# Substitutions in a minibinder against a Leptonema Hpt domain

The target is an Hpt domain protein from Leptonema, possibly one domain of a longer chain: MSRIRLEVSKELEDIMPLFLDTVSKNISSIHDALQSGDFETVRTLGHRMKGAGGGYGFDRVTELGREIEIAAKESNAARCRSLNEELSQLMANTDIVFVDKPL

The starting design is a minibinder of 81 residues: QKISREQVEAIIREAIEEFKKLPKSDKINKLIDYFLDLEDDVDEMDDDELRELFNETRRVLSWVLRIRRRREKKKKKKKRR

Structure prediction before any mutation:
């Protein structure tokens, strides 16, 4: 997976560690929920991931959250696992750059 | 420490009211939507989830207040110059 540059307003800099921690915890929680077949939890966490991505302007997190939510509604564990792994790889390969622009 | 649903709802409402005092932007509107969606989920949350959401919202509220303070300082500097 190639490196991705995400430009973020400097005004978000103070709160970005919270966003990154939230995404990381959600990825782990989705993994655990899939091991127990808890698709309602996976759906909820996918929905929350979609919202978090939108709030911080990380469009790919939003897209992956949406796809996870859809796959969870279909009880498609293999798809959910694949999407959650893609989300994990996205976070590991994204460089966040804070730029001087308004929210 | 156990955090009640009422406490979580109250701090979310406070954060949203502070967001509304910032200049309107797509990002601010999406952050408002994010917390509104989380507030809708509060009734389904267990004690750990409530604690996590309370702490997340508290940090976001602190951030909003700092952003507002920075903007107020900029306005004072412009008036003096």

The site is mostly helical. One stretch of the target presents acidic Glu11 and Asp14, hydrophobic Leu12, Ile15 and Leu18, and basic Lys25. Another runs from His47 and Arg48 across a patch of very small residues, Gly51, Ala52, Gly54 and Gly55, to Tyr56. Leu103 sits nearby in a loop at the end of the chain. The binder lays helix 3 along the first stretch and helix 2 along the second.

All the structures and binding effects here are computed rather than measured, so they may be mistaken. Substitutions are always in the binder, and each mutant is compared with the working design, the best one up to that point.

## 1. Glu56 to Leu and Arg59 to Trp

It is through Glu56 to Leu and Arg59 to Trp that the binder is modified, and its predicted affinity falls sharply. Both positions lie on helix 3 and rest against the target's Leu18, before and after. The binder shifts, however, and its Lys27 comes away from the target's Tyr56. Greasier side chains look a natural match for a leucine, but this pair may not fit the original pose. I cannot apportion the loss between them, and neither is kept.

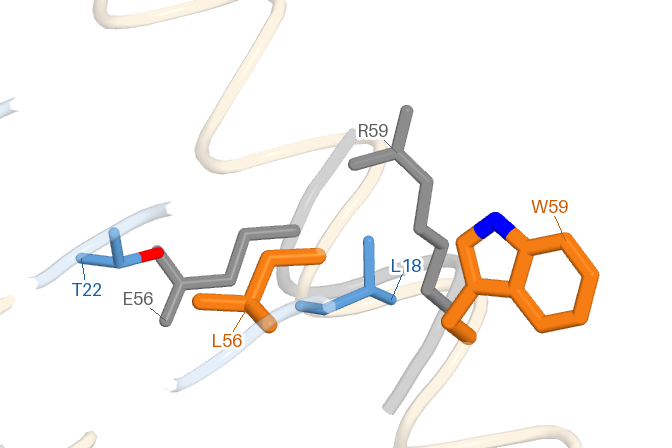
Arg59 to Trp and Glu56 to Leu near the target's Leu18 and Thr22, with old side chains in gray, new ones in orange and target residues in blue. Throughout, dashed lines are the polar contacts of just the one model drawn; only those that persist from model to model count as bonds in the text.

## 2. Ser25 to Leu

Where Ser25 to Leu is made, the computed affinity drops steeply. The serine sits in the loop before helix 2 and only grazes the target's Leu103. With leucine there, the binder cannot be placed reliably at all. The loop may lack room for a bulky side chain, though that is a guess without a trustworthy structure. Serine stays.

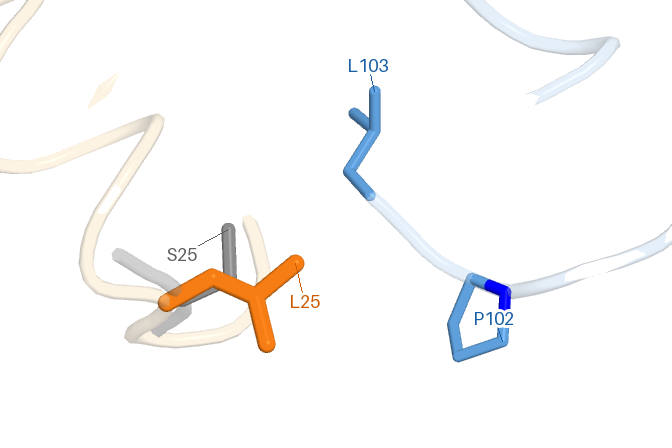
Ser25 to Leu beside the target's Pro102 and Leu103, with the mutant laid onto the earlier design's pose.

## 3. Arg5 to Lys and Arg70 to Lys

Per the model, Arg5 to Lys with Arg70 to Lys probably impairs recognition of the target. Position 5, on helix 1, makes no lasting contact in either form. Arg70, on helix 3, has a salt bridge to the target's Asp14 that the shorter lysine does not maintain, and the binder's Lys27 also loses the target's Tyr56. I suspect the missing bridge, although the pairing prevents a firm assignment. Both arginines are retained.

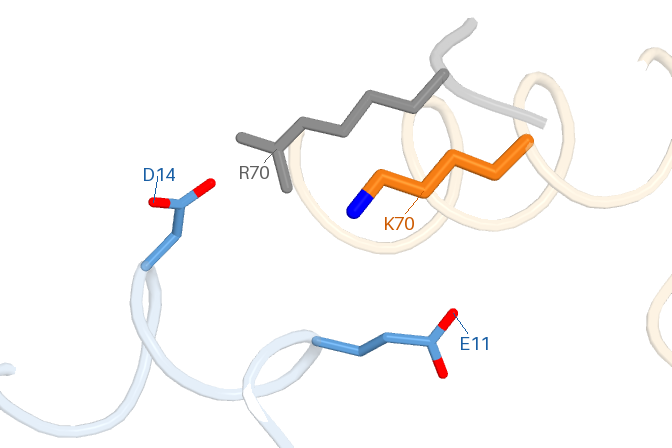
Arg70 to Lys, shown with the target's Glu11 and Asp14.

## 4. Tyr34 to Gln and Ile67 to Arg

With Tyr34 to Gln and Ile67 to Arg, predicted affinity falls a long way. Tyr34, on helix 2, lies over the target's Gly51 and Ala52, while Ile67, on helix 3, leans on the target's Glu11. The mutant has no dependable pose, so any attraction between the new arginine and that glutamate remains hypothetical. Losing a flat ring over such small residues could be costly, but either substitution may be responsible. Both are dropped.

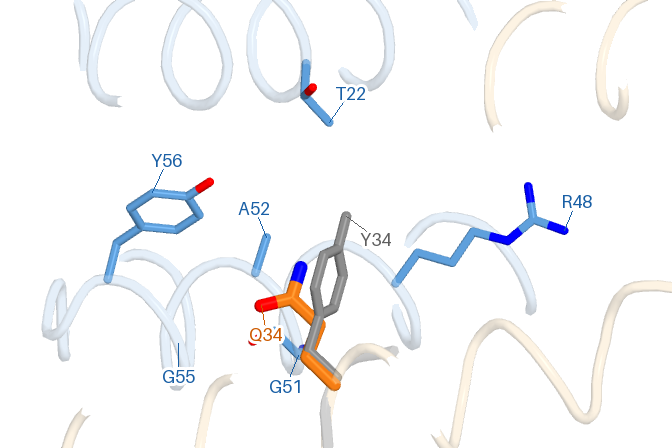
Tyr34 to Gln near the target's Arg48, Gly51 and Ala52, with the mutant superimposed on the earlier design's pose.

## 5. Lys27 to Glu and Glu56 to Asp

Where Lys27 to Glu and Glu56 to Asp are made, the modelled affinity climbs. Lys27, on helix 2, packed against the target's Tyr56 and Leu103, whereas the glutamate only brushes Gly54, Gly55 and Leu103. Asp56 keeps the contact with the target's Leu18. The binder's Glu49 loses its salt bridge to the target's Arg48, and its Trp63 stops packing on the target's Glu11.

These contacts do not explain the gain. An acid near the start of a helix can stabilize it, which might apply to Glu27, but neither substitution is tested alone. The pair goes into the working design.

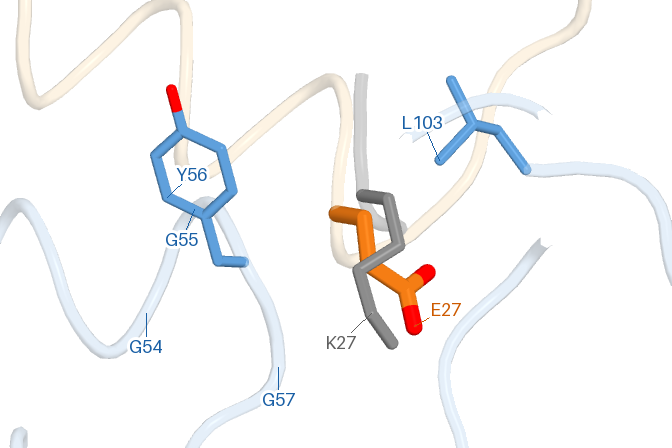
Lys27 to Glu beside the target's Gly54, Gly55, Tyr56 and Leu103.

## 6. Ile67 to Tyr

Per the model, Ile67 to Tyr probably leaves recognition intact. The ring keeps the packing on the target's Glu11 and extends to Leu103. The binder's Trp63 gains contact with the target's Glu11 and Asp14, and its Glu49 recovers the bridge to Arg48. Against that, the binder's Asp37 loses a hydrogen bond to the target's His47, Val60 leaves Ile15, and Arg70 releases Asp14. The exchanges seem to cancel, and isoleucine stays.

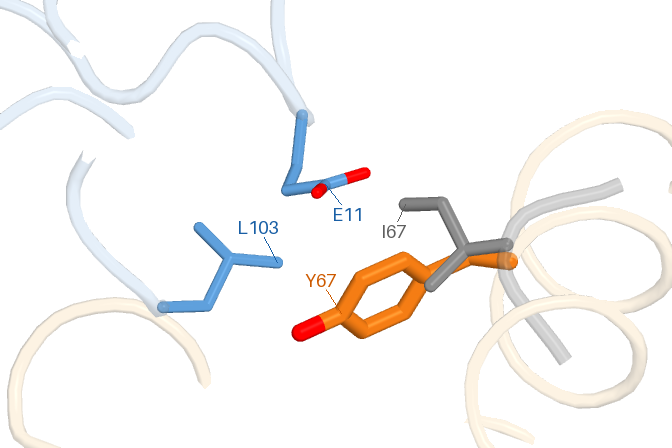
Ile67 to Tyr with the target's Glu11 and Leu103.

## 7. Ser25 to His and Val60 to Ile

Ser25 to His and Val60 to Ile are introduced together, and predicted affinity falls. His25 packs on the target's Leu103 and hydrogen-bonds to its backbone, which looks attractive. On helix 3, though, Ile60 meets the target's Leu18 where valine met Ile15, and the binder's Arg59 loses Leu18. The extra carbon may disturb a close fit, or the loop may again object to a large residue. Neither is carried forward.

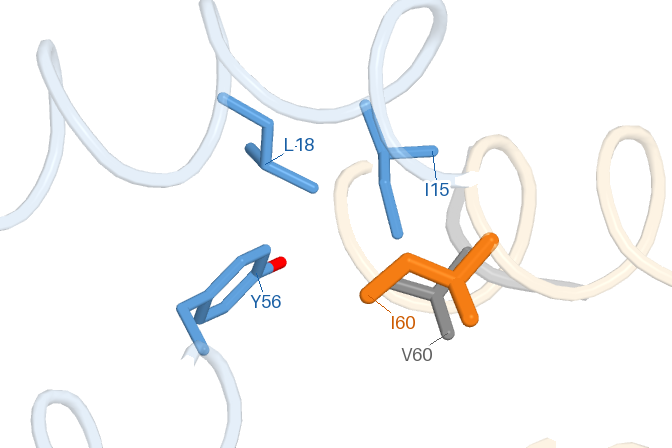
Val60 to Ile among the target's Ile15, Leu18 and Tyr56.

## 8. Ile67 to Asn

Where Ile67 to Asn is made, the computed affinity slips. Asparagine hydrogen-bonds to the target's Glu11 in place of the old packing. Along the same helix, the binder's Arg59, Val60 and Arg70 lose the target's Leu18, Ile15 and Asp14, respectively. Since tyrosine is tolerated, I infer that nonpolar surface serves this position better than a small polar group does. Asparagine is also a poor helix former. Ile67 remains.

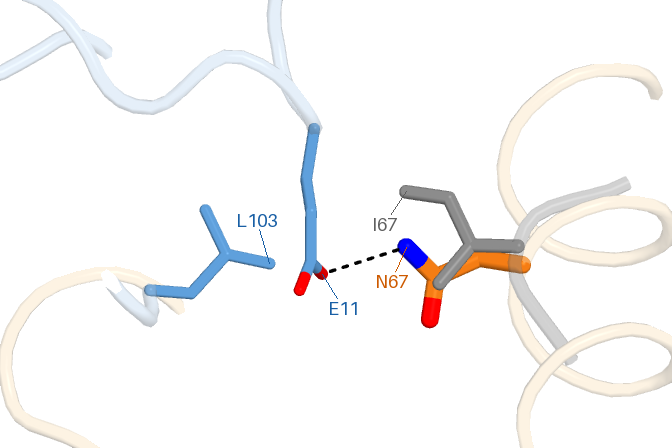
Ile67 to Asn with the target's Glu11 and Leu103.

## 9. Leu31 to Gln

Per the model, Leu31 to Gln probably enhances recognition. The leucine, on helix 2, simply rested on the target's Gly55. Glutamine preserves that packing and adds a hydrogen bond to the glycine's backbone, and the binder's Glu27 now settles against Gly55 too. Having no side chain, glycine leaves its backbone accessible, so an amide that reaches it plausibly suits this patch better than a hydrocarbon. Gln31 joins the working design.

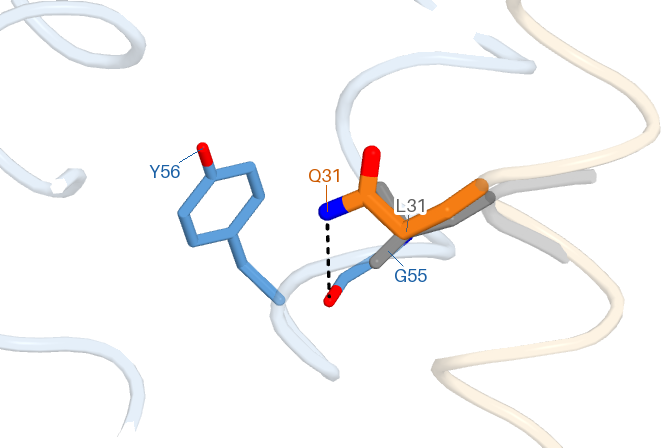
Leu31 to Gln beside the target's Gly55 and Tyr56.

## 10. Tyr34 to His

It is through Tyr34 to His that the binder changes next, and its predicted affinity holds steady. In the working design the tyrosine touches the target's Arg48 as well as Gly51 and Ala52. Histidine gives up Arg48 but still covers the small residues, suggesting that a smaller ring is enough here. With nothing gained, tyrosine stays.

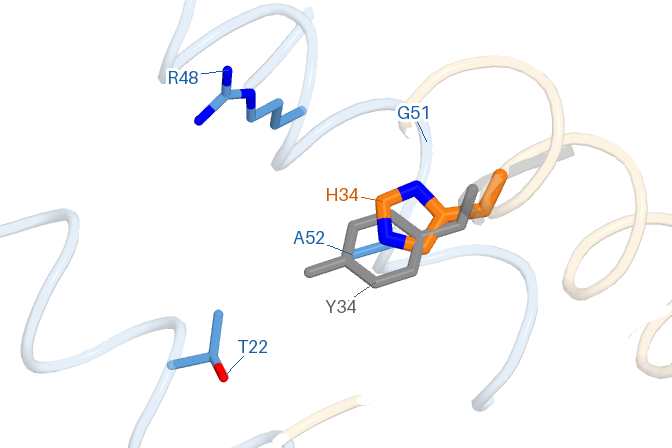
Tyr34 to His near the target's Arg48, Gly51 and Ala52.

## 11. Lys30 to His

Where Lys30 to His is made, the modelled affinity is preserved. Either side chain packs from helix 2 onto the target's Gly54, and in the mutant the binder's Glu27 also reaches the target's Tyr56. The contact apparently does not depend on lysine's full positive charge. The working design is unchanged.

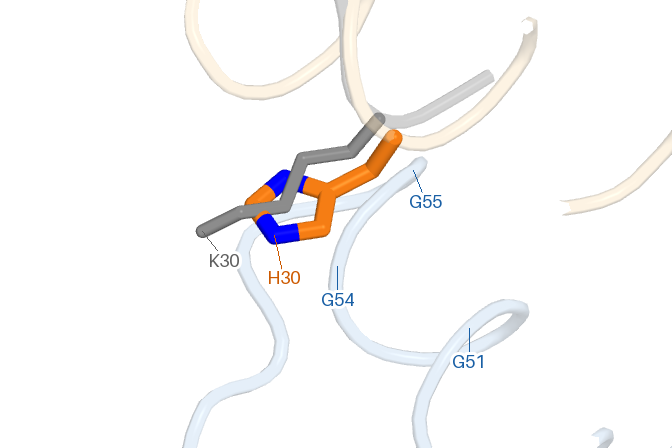
Lys30 to His with the target's Gly51, Gly54 and Gly55.

## 12. Ser25 to Ala

Ser25 to Ala is predicted to leave recognition much as it was. By now the serine hydrogen-bonds to the backbone of the target's Leu103. Alanine trades that bond for packing on the same residue, and the binder's Glu27 picks up Leu103 as well. Set beside the leucine and histidine mutants, this suggests that small size matters more than the hydroxyl. Serine is retained.

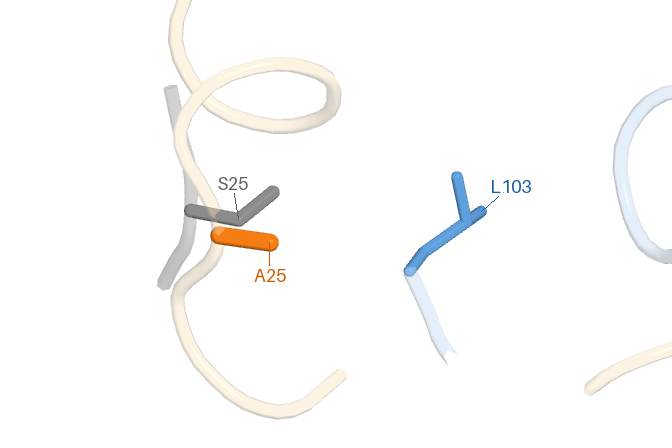
Ser25 to Ala next to the target's Leu103.

## 13. Leu65 to Lys

With Leu65 to Lys, the binder's predicted affinity rises. The position is on helix 3, and neither residue makes a persistent contact with the target, so the interface offers no explanation. Lysine might suit the binder's own surface better, or add distant attraction to the target's acidic residues, but both ideas are conjecture. Lys65 enters the working design.

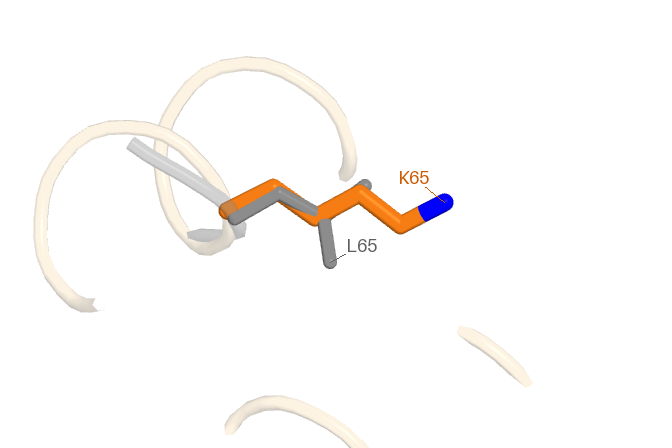
Leu65 to Lys, with no target residue close enough to be drawn.

## 14. Tyr34 to His and Lys76 to Arg

Where Tyr34 to His is combined with Lys76 to Arg, the computed affinity is essentially unchanged. Histidine again covers the target's Gly51 and Ala52, while position 76, far along helix 3, stays clear of the target. The binder's Asp37 gains packing on the target's His47 and its Glu49 bridges to Arg48, with no evident benefit. Neither substitution is adopted.

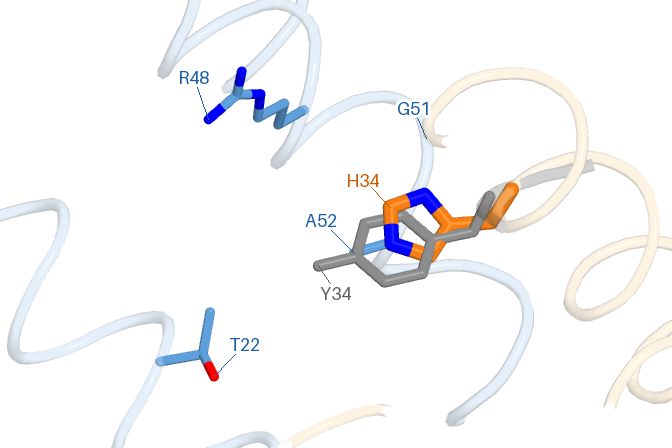
Tyr34 to His in this double mutant, near the target's Arg48, Gly51 and Ala52.

## 15. Asp56 to Val and Arg71 to Tyr

Per the model, Asp56 to Val with Arg71 to Tyr probably weakens recognition. Valine scarcely reaches the target's Leu18, and Tyr71, on helix 3, forfeits the arginine's salt bridge to the target's Glu11. The binder's Arg70 swings from Asp14 to Glu11, and although its Trp63 gains packing on both acids, its Val60 loses the target's Ile15. Arg70 seems unable to serve both acids at once, but the valine may share the blame. The pair is discarded.

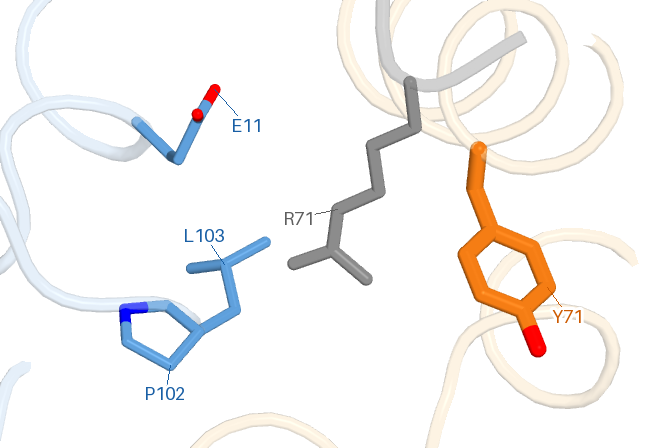
Arg71 to Tyr with the target's Glu11, Pro102 and Leu103.

## 16. Phe54 to Tyr

When Phe54 to Tyr is made, predicted affinity holds steady. This helix 3 position has no stable contact with the target in either form, and the added hydroxyl appears harmless. Phenylalanine stays.

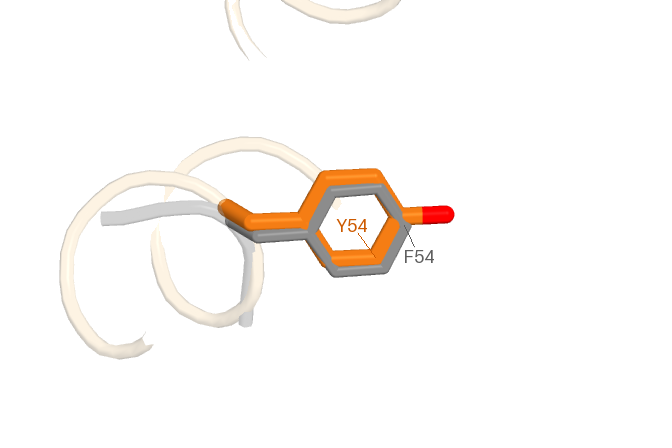
Phe54 to Tyr, with no target residue near enough to show.

## What this target wants from a binder

The best design overall is the one from mutant 13, carrying Lys27 to Glu, Leu31 to Gln, Glu56 to Asp and Leu65 to Lys. Its interface is modelled with confidence, and it is predicted to bind far better than the starting design.

Its sequence is: QKISREQVEAIIREAIEEFKKLPKSDEINKQIDYFLDLEDDVDEMDDDELRELFNDTRRVLSWVKRIRRRREKKKKKKKRR

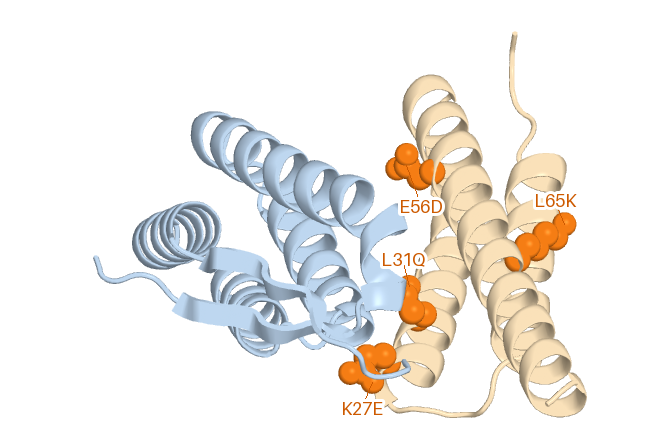
The final complex, with the target in pale blue, the binder in pale orange and the side chains that differ from the start as orange spheres.

On helix 2, the predictions favor side chains that fit the target's glycine-rich patch: glutamine at 31 to reach the backbone of Gly55, a tyrosine or histidine ring at 34 over Gly51 and Ala52, and lysine or histidine at 30 on Gly54. The binder's Glu27 and Ile28 meet the target's Leu103, as does loop position 25, which seems best kept as small as serine or alanine.

On helix 3, the binder's Val60 sits on the target's Ile15, and Trp63 packs against Leu12, Ile15 and Leu103 while bonding to the backbone of Glu11. The tryptophan was never varied, so its importance is inferred from the structure. Position 67 favors isoleucine or tyrosine over asparagine. Away from the interface, lysine is preferred to leucine at 65.

Complementary polar residues border this core. The binder's Arg66 and Arg70 pair with the target's Asp14, and Arg71 with Glu11. Its Asp37, Asp41 and Glu52, all left unvaried, engage the target's His47, Arg48 and Lys25, respectively.

The predictions argue against bulk at 25 and, on the weaker evidence of double mutants, against replacing Arg70 or Arg71, enlarging Val60, or putting hydrophobic residues at 56 and 59 beside the target's Leu18. They also give little reason to pursue a new contact that costs the binder existing ones.